The target is L-dopachrome isomerase from Methylacidiphilum, or possibly one domain of it. Its binding site comprises a helix, the following loop, the N-terminus and neighboring loops, including the C-terminal tail.

Target sequence: MPYLSIETNVSLTEREQKELVEAASRFIVEKMNKPQAYTMVSWAGVKRILFAGNEEPAAFVELRAINLPLERCGEFSREICSLLEKHCGIKAERVFINFSDVSAKLWGYNRTTFG

Starting antibody Fv: VH: QVQLQQSGADLVRPGASVKLSCTASGFTITGNDMHWVKQRPEQGLEWIGRIVAKLDSIKYAPKFQDKATLTADTSSNTAYLQLSSLTSEDTAVYYCGRPFPGASWGQGTTLTVSS VL: DIVMTQSQKLMSTSVGDRVSITCKASQIIAAFLAWYQQKPGQSPKPLIYLASHRFTGVPDRFTGSGSGTDFTLTINNVQSDDLADYFCLQEDSVPLTFGAGTKLELK

A model of the two together, with the target as the first chain:
């Protein structure tokens, strides 16, 4: 059900990448109460990012979910920013997060949809 | 292929503690959502909690937070449910399971608490 | 907690009948609903996942339908082997929660 992807201009070692995706998965499972079995987190690799006219550390995150609690996205934004600061050294002011509430009928899985 | 083998029936005294085991074959418990459920005739099925050992993530139903402790042992591929301060209310059948994907449940462990 | 309500506690039927067992969620759970069968003295047996998909080995006469909050398990051409308790389980979020069950018996 939830999908979280992380794009950044910060290079991480393979160990650091593993730690980041596991931390993001833990955030989803604990804060959103979603099953780990239907949770996907993607390290989308290092990108060249120009943000606010410079290439200082930055990230773009997408969090898509079925039944995304819109009223809690401020809370989720704070959690994701803390996670990126801890694991990537990226300041919260250089993180964009796009939240998407997805219809279950638009989410394909196992040759079918969730709706 | 996928199987969950639970420990045998147990008879214990009030006030004691017990540790029930659940050994998986055909999948690794550390990477899965492992759940525990209690069943009594009058009370139906009650969710006790879930452990995702890889994420160090444990969640309990409020009713069981001071009663149950979930652990997992990666080397033996075994999940554990410890119940403390046993009373007659703890007499039940206890199931371990991976409800998704591909629902797999153990055969159940009958616990009898009797003086 | 998401409350799962099975308003039918007991249903009497005859072999060959069509029976529909209902389950209602207290909030939207999309299709994250499973159905289980349990016979006396036995462990629960999974029947349906994702509201409508049969587990391997489950006869075609068992069909699940619904999405959102309202779900139905339909048993066509009831057999004597189908006499059991039937539970729904929501799998959208923890705590996982079960319906109280519907017992299917012969008239």

Numbering is sequential along each chain. Antibody residues are marked VH or VL, and unmarked residues belong to the target. All structures and outcomes are computed, and none reflects a measured affinity.

## Round 1

VH Leu55Ile + VH Lys59Glu replaces a leucine lying against Glu22, Ser25, Val29 and Gln36, and a lysine hydrogen-bonded to Asn33 and the Glu30 backbone. Once these swaps are made, the predicted interaction is severely undermined. No reliable complex emerges, possibly because the new glutamate repels Glu30. The starting Fv remains the working design.

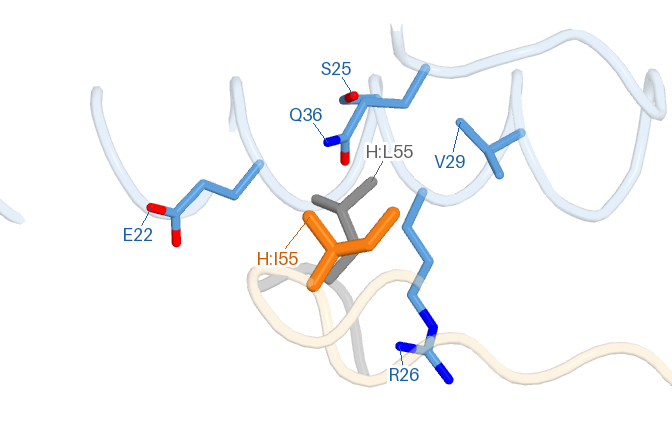
VH Leu55Ile near Glu22, Ser25 and Val29, with the old side chain gray, the new one orange and target residues blue. Only one of the repeated predictions is pictured each time, with dashes for its possible hydrogen bonds; the text goes by what most predictions agree on, which may be fewer bonds.

## Round 2

VL Phe32Ile + VL Val94Thr changes a ring contacting Met1, Ile66 and Phe114, and a valine paired backbone to backbone with Asn33. The pair is predicted to be favorable for binding and is carried forward. The isoleucine sits among Met1, Tyr38 and Phe114, while the threonine adds a hydrogen bond to the Asn33 backbone. Either could explain the gain.

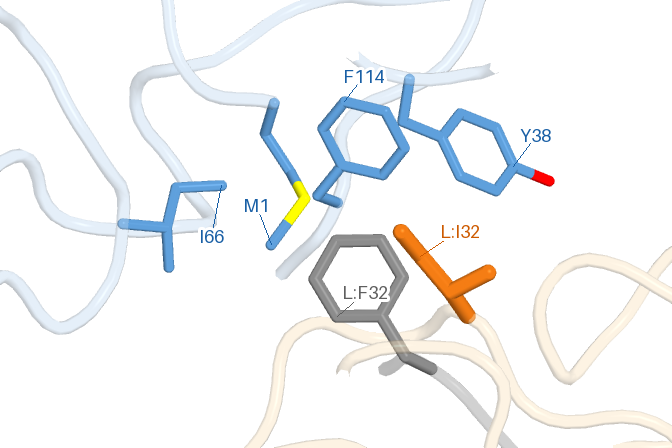
VL Phe32Ile with Met1, Tyr38, Ile66 and Phe114.

## Round 3

VH Lys54Arg + VH Pro101Leu alters a lysine grazing Glu22 and a proline without lasting target contact. Predicted affinity improves, and both swaps join the working design. The arginine only brushes Glu22 and Gln36, and the leucine Tyr38, Tyr109 and Asn110, so contacts do not explain the gain.

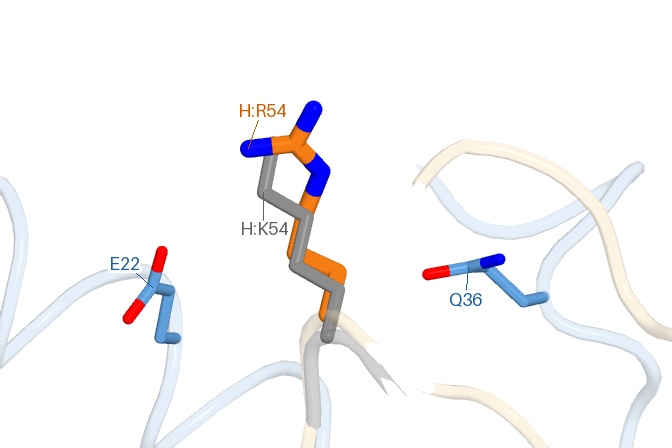
VH Lys54Arg with Glu22 and Gln36.

## Round 4

VH Asp56Ala + VL Asp92Lys replaces one aspartate whose backbone bonds to Arg26 and another salt-bridged to Lys34. With both in place, the modelled interaction is undermined, and they are dropped. The lysine reaches Asn67 but puts positive charge beside Lys34, a likely penalty. The Arg26 bond also disappears.

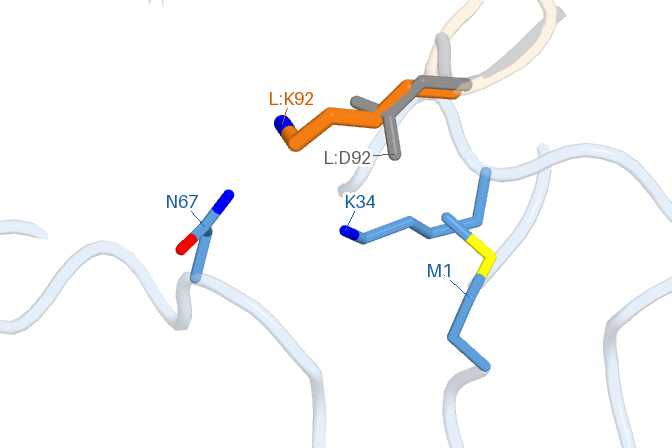
VL Asp92Lys with Met1, Lys34 and Asn67.

## Round 5

In VH Gly31Trp + VH Val52Gln + VH Asp56Glu + VL Glu91Tyr, the old glycine and valine skim Gln36, the aspartate bonds to Arg26, and the glutamate grazes Pro35. The set is computed to be strongly unfavorable for binding. Every side chain grows, suggesting crowding, but there is no dependable structure to inspect.

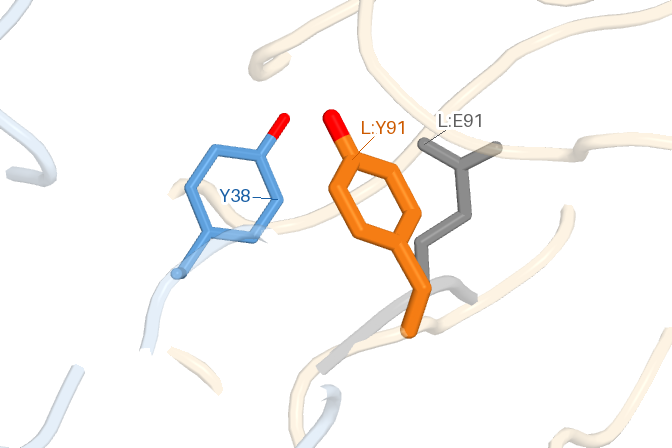
VL Glu91Tyr with Tyr38.

## Round 6

VH Asp33Glu + VH Val52Ile + VL Glu91Leu + VL Asp92His changes, respectively, a hydrogen-bond partner of Gln36, light contacts with Gln36 and Pro35, and the Lys34 salt bridge. Expected affinity improves, and all four swaps are kept.

VH Glu33 rests on Pro35 and bonds to the Gln36 and Ala37 backbones, while VH Ile52 meets Val29 and Gln36. VL His92 contacts Met1 and hydrogen-bonds to Asn67, and VL Leu91 removes a charge near Pro35 and Tyr38. Longer reach and added packing may together outweigh the lost salt bridge.

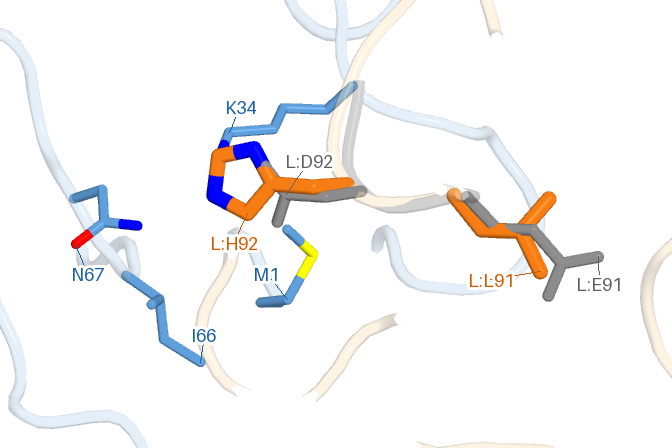
VL Asp92His + VL Glu91Leu with Met1, Lys34, Ile66 and Asn67.

## Round 7

VH Ile52Lys + VH Ile58Leu + VH Phe100Val + VL His92Gln affects, in order, packing at Val29 and Gln36, a faint Glu30 contact, a ring covering Pro35, Ala37 and Tyr38, and contacts with Met1 and Asn67. Once it is made, the predicted interaction is badly undermined, leaving no credible pose. Charge beside Val29 and loss of the phenyl ring are plausible causes.

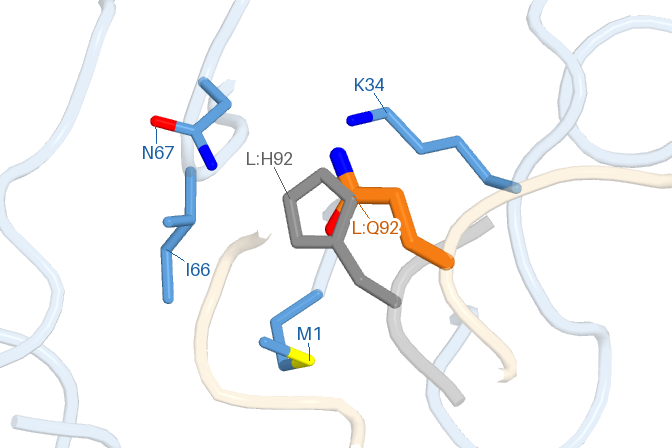
VL His92Gln with Met1, Lys34 and Asn67.

## Round 8

VL His92Leu + VL Ser93Asn exchanges the histidine at Met1 and Asn67 and a serine against Asn33. The pair is neutral for predicted binding and is not adopted. The leucine retains only Met1, while the asparagine bonds to the Asn33 backbone and VH Arg54 forms a salt bridge with Glu22, perhaps offsetting the lost Asn67 bond.

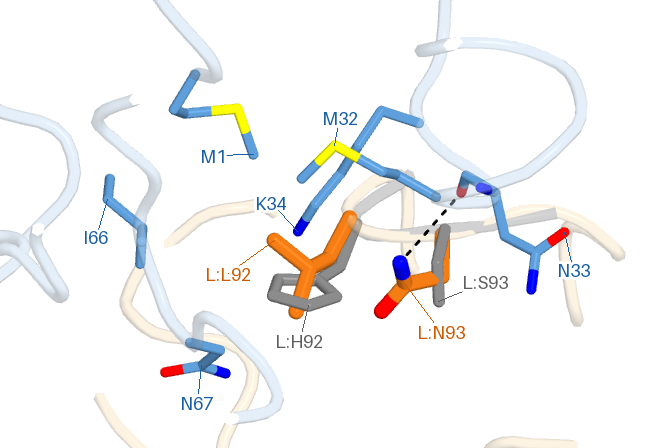
VL His92Leu + VL Ser93Asn with Met1, Asn33 and Asn67.

## Round 9

VH Arg50Leu + VH Asp56Asn + VL Leu91Ala + VL His92Tyr replaces two residues skimming the helix, a leucine near Pro35 and Tyr38, and the same histidine. Modelled affinity weakens sharply. The tyrosine bonds to Lys34, Ile66 and Asn67, but VH Phe100 loses Pro35 and Ala37, and VH Glu33 its Ala37 bond. These loop contacts may matter more than the new bonds.

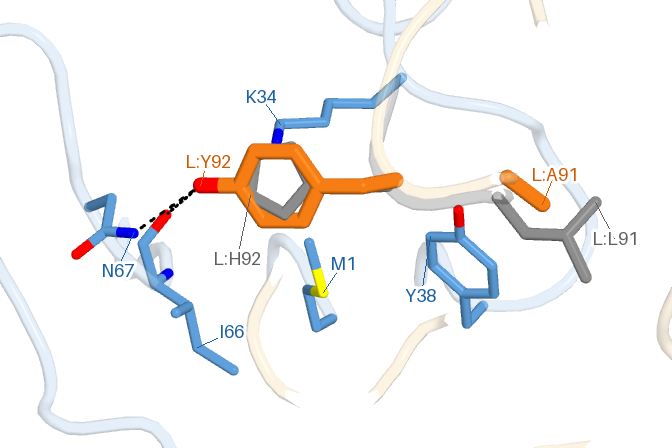
VL His92Tyr + VL Leu91Ala with Lys34, Tyr38, Ile66 and Asn67.

## Round 10

VH Asn32Leu + VL Leu91Lys changes an asparagine grazing Gln36 and the leucine near Pro35 and Tyr38. After these swaps, the computed interaction is greatly undermined. The Fv cannot be placed reliably, perhaps because lysine brings charge into a largely nonpolar spot.

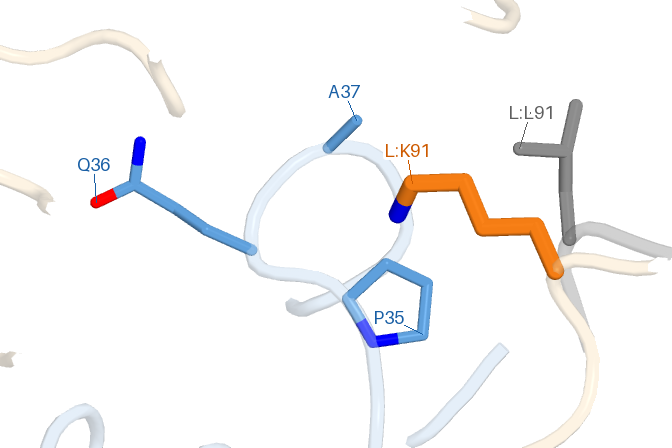
VL Leu91Lys, laid onto the working design's pose, with Pro35, Gln36 and Ala37.

## Round 11

VH Arg50Leu + VH Leu55Arg + VL Ile28Val + VL Tyr49Val alters residues that respectively brush Val29 and Glu30, lie against Glu22 and Ser25, bond to Asn67, and graze Asn110. The set is predicted to be highly unfavorable for binding. VL Val28 keeps its backbone bond, but VH Arg55 trades helix packing for a Gln36 hydrogen bond and VH Leu50 makes no lasting contact, suggesting a looser hold on the helix.

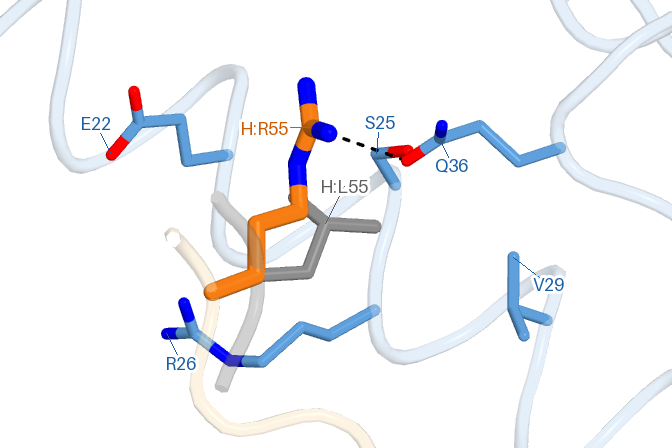
VH Leu55Arg with Glu22, Ser25 and Gln36.

## Round 12

VH Gly31His + VL Ile32Thr + VL Leu50Asp + VL Leu91Tyr replaces a glycine backbone-bonded to Gln36 and three aliphatic residues around Met1, Tyr38, Tyr109 and Phe114. Expected affinity falls steeply. The histidine and threonine retain the old contacts and the tyrosine meets Tyr38, but the aspartate gives up Tyr109 and Phe114 for a Tyr38 hydrogen bond. Added polarity probably suits this aromatic patch poorly.

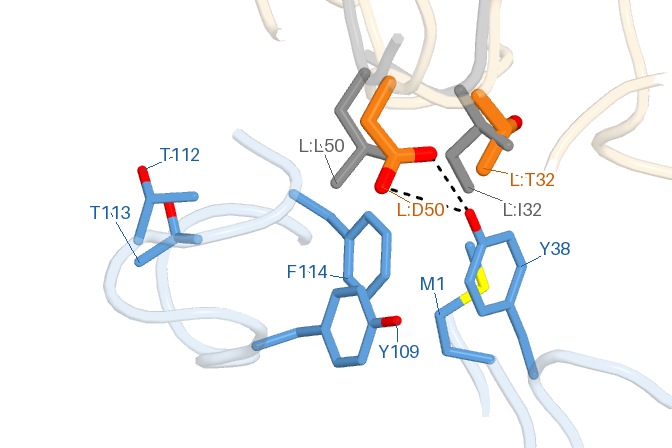
VL Ile32Thr + VL Leu50Asp with Met1, Tyr38, Tyr109 and Phe114.

## Round 13

VH Arg50Tyr + VH Leu55Asn changes the arginine near Val29 and Glu30 and the leucine against Glu22 and Ser25. Once both are made, the modelled interaction is severely undermined. The asparagine merely skims Arg26, and VH Ser57 loses Glu30, again pointing to weakened helix contact.

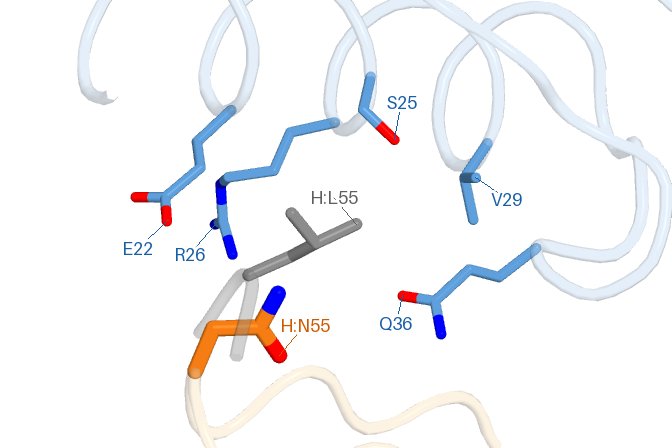
VH Leu55Asn with Glu22, Ser25 and Arg26.

## Round 14

VL Ile32Val + VL His53Lys shortens the isoleucine among Met1, Tyr38 and Phe114 and replaces a histidine bonded to Thr112. The pair is computed to be neutral for binding, so the working design stands. The valine loses Phe114 and the lysine only grazes Asn110, suggesting that the lost contacts are dispensable.

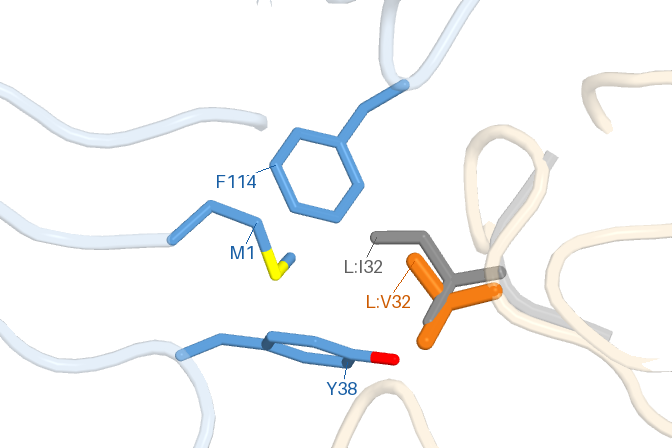
VL Ile32Val with Met1, Tyr38 and Phe114.

## Round 15

VH Gly31Leu + VL Leu50Arg replaces the glycine bonded to Gln36 and the leucine against Tyr109 and Phe114. Predicted affinity weakens. The arginine keeps both aromatic partners, so the cost may lie in losing the Gln36 backbone bond and neighboring contacts with Thr112 and Gly115.

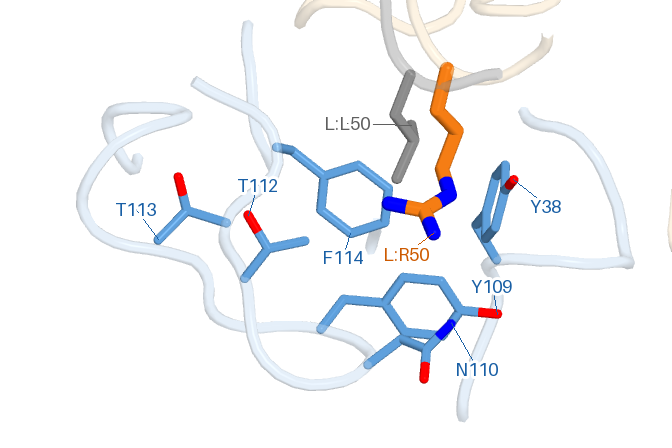
VL Leu50Arg with Tyr109, Thr112 and Phe114.

## Round 16

VH Leu101Tyr + VL Ala30Val enlarges a leucine brushing Tyr109 and an alanine close to Ile66, Asn67, Ala104 and Phe114. With these swaps, the predicted interaction is undermined. The valine settles against Ile66 and Ala104, while the tyrosine finds no steady partner. These contacts do not clearly explain the decline.

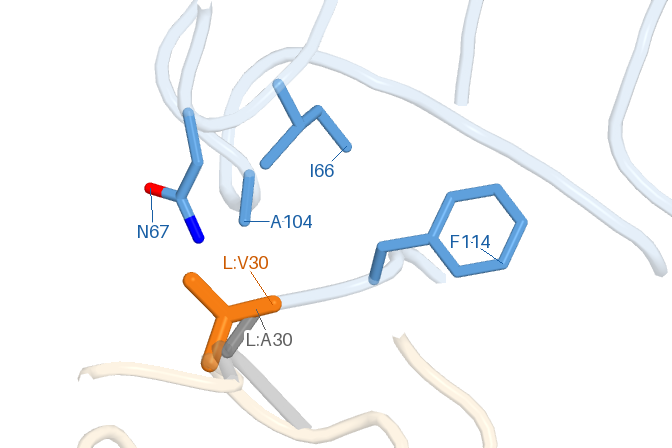
VL Ala30Val with Ile66, Asn67, Ala104 and Phe114.

## Round 17

VH Glu33Arg + VH Arg54Lys replaces the glutamate holding the Gln36 and Ala37 backbones and an arginine grazing Glu22. The pair is expected to be very unfavorable for binding and yields no trustworthy complex. Earlier designs dock with VH Lys54, so suspicion falls on VH Arg33, whose side chain cannot accept hydrogen bonds from backbone amides.

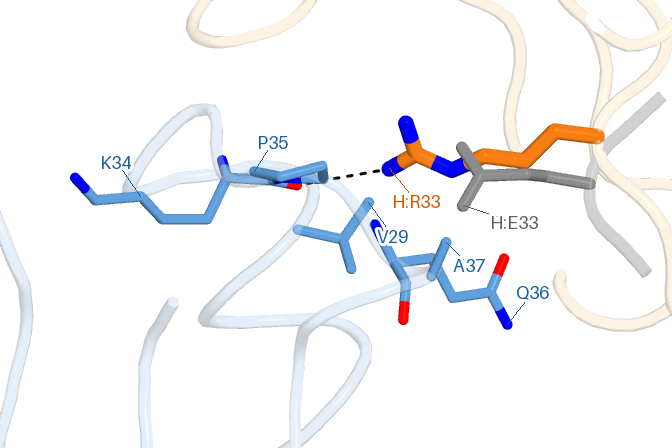
VH Glu33Arg with Pro35, Gln36 and Ala37.

## The resulting design and its interface

The best design comes from round 6 and is predicted to bind far better than the start, with a confidently modelled interface. It carries VH Asp33Glu + VH Val52Ile + VH Lys54Arg + VH Pro101Leu + VL Phe32Ile + VL Glu91Leu + VL Asp92His + VL Val94Thr.

Final sequence: VH: QVQLQQSGADLVRPGASVKLSCTASGFTITGNEMHWVKQRPEQGLEWIGRIIARLDSIKYAPKFQDKATLTADTSSNTAYLQLSSLTSEDTAVYYCGRPFLGASWGQGTTLTVSS VL: DIVMTQSQKLMSTSVGDRVSITCKASQIIAAILAWYQQKPGQSPKPLIYLASHRFTGVPDRFTGSGSGTDFTLTINNVQSDDLADYFCLQLHSTPLTFGAGTKLELK

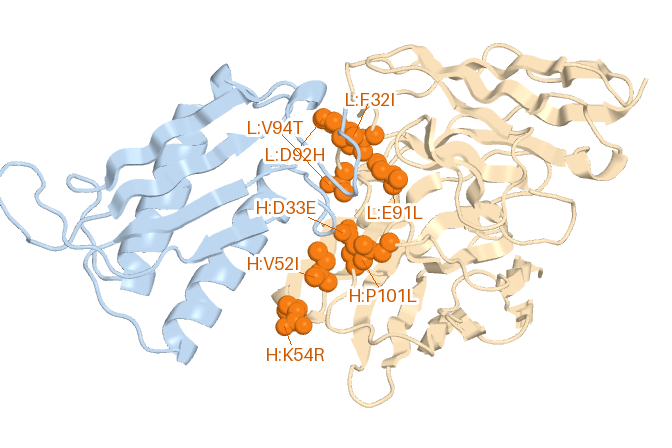
The whole final complex, with the target pale blue, the binder pale orange and side chains that differ from the start as orange spheres.

Because swaps always come in groups, preferences at single positions are inferred. On the loop from Asn33 to Tyr38, the predictions favor a hydrogen-bond acceptor such as VH Glu33, the VH Phe100 ring, aliphatic VH Ile52 and VL Leu91, and backbone bonds from VH Gly31 and VL Thr94. On the helix, they favor nonpolar VH Leu55 and small, polar VH Ser57. Around Met1 and the target's aromatic patch, they favor aliphatic VL Ile32 (or valine) and VL Leu50, with histidine or leucine at VL 92.

Predicted binding is poorer in combinations that put positive charge at VH 33, VH 52, VL 91 or VL 92, negative charge at VH 59, or either charge at VL 50, and in those that replace VH Gly31, VH Arg50, VH Leu55 or VH Asp56. Overall, the predictions favor preserving the packing on the loop and helix over trading it for extra hydrogen bonds.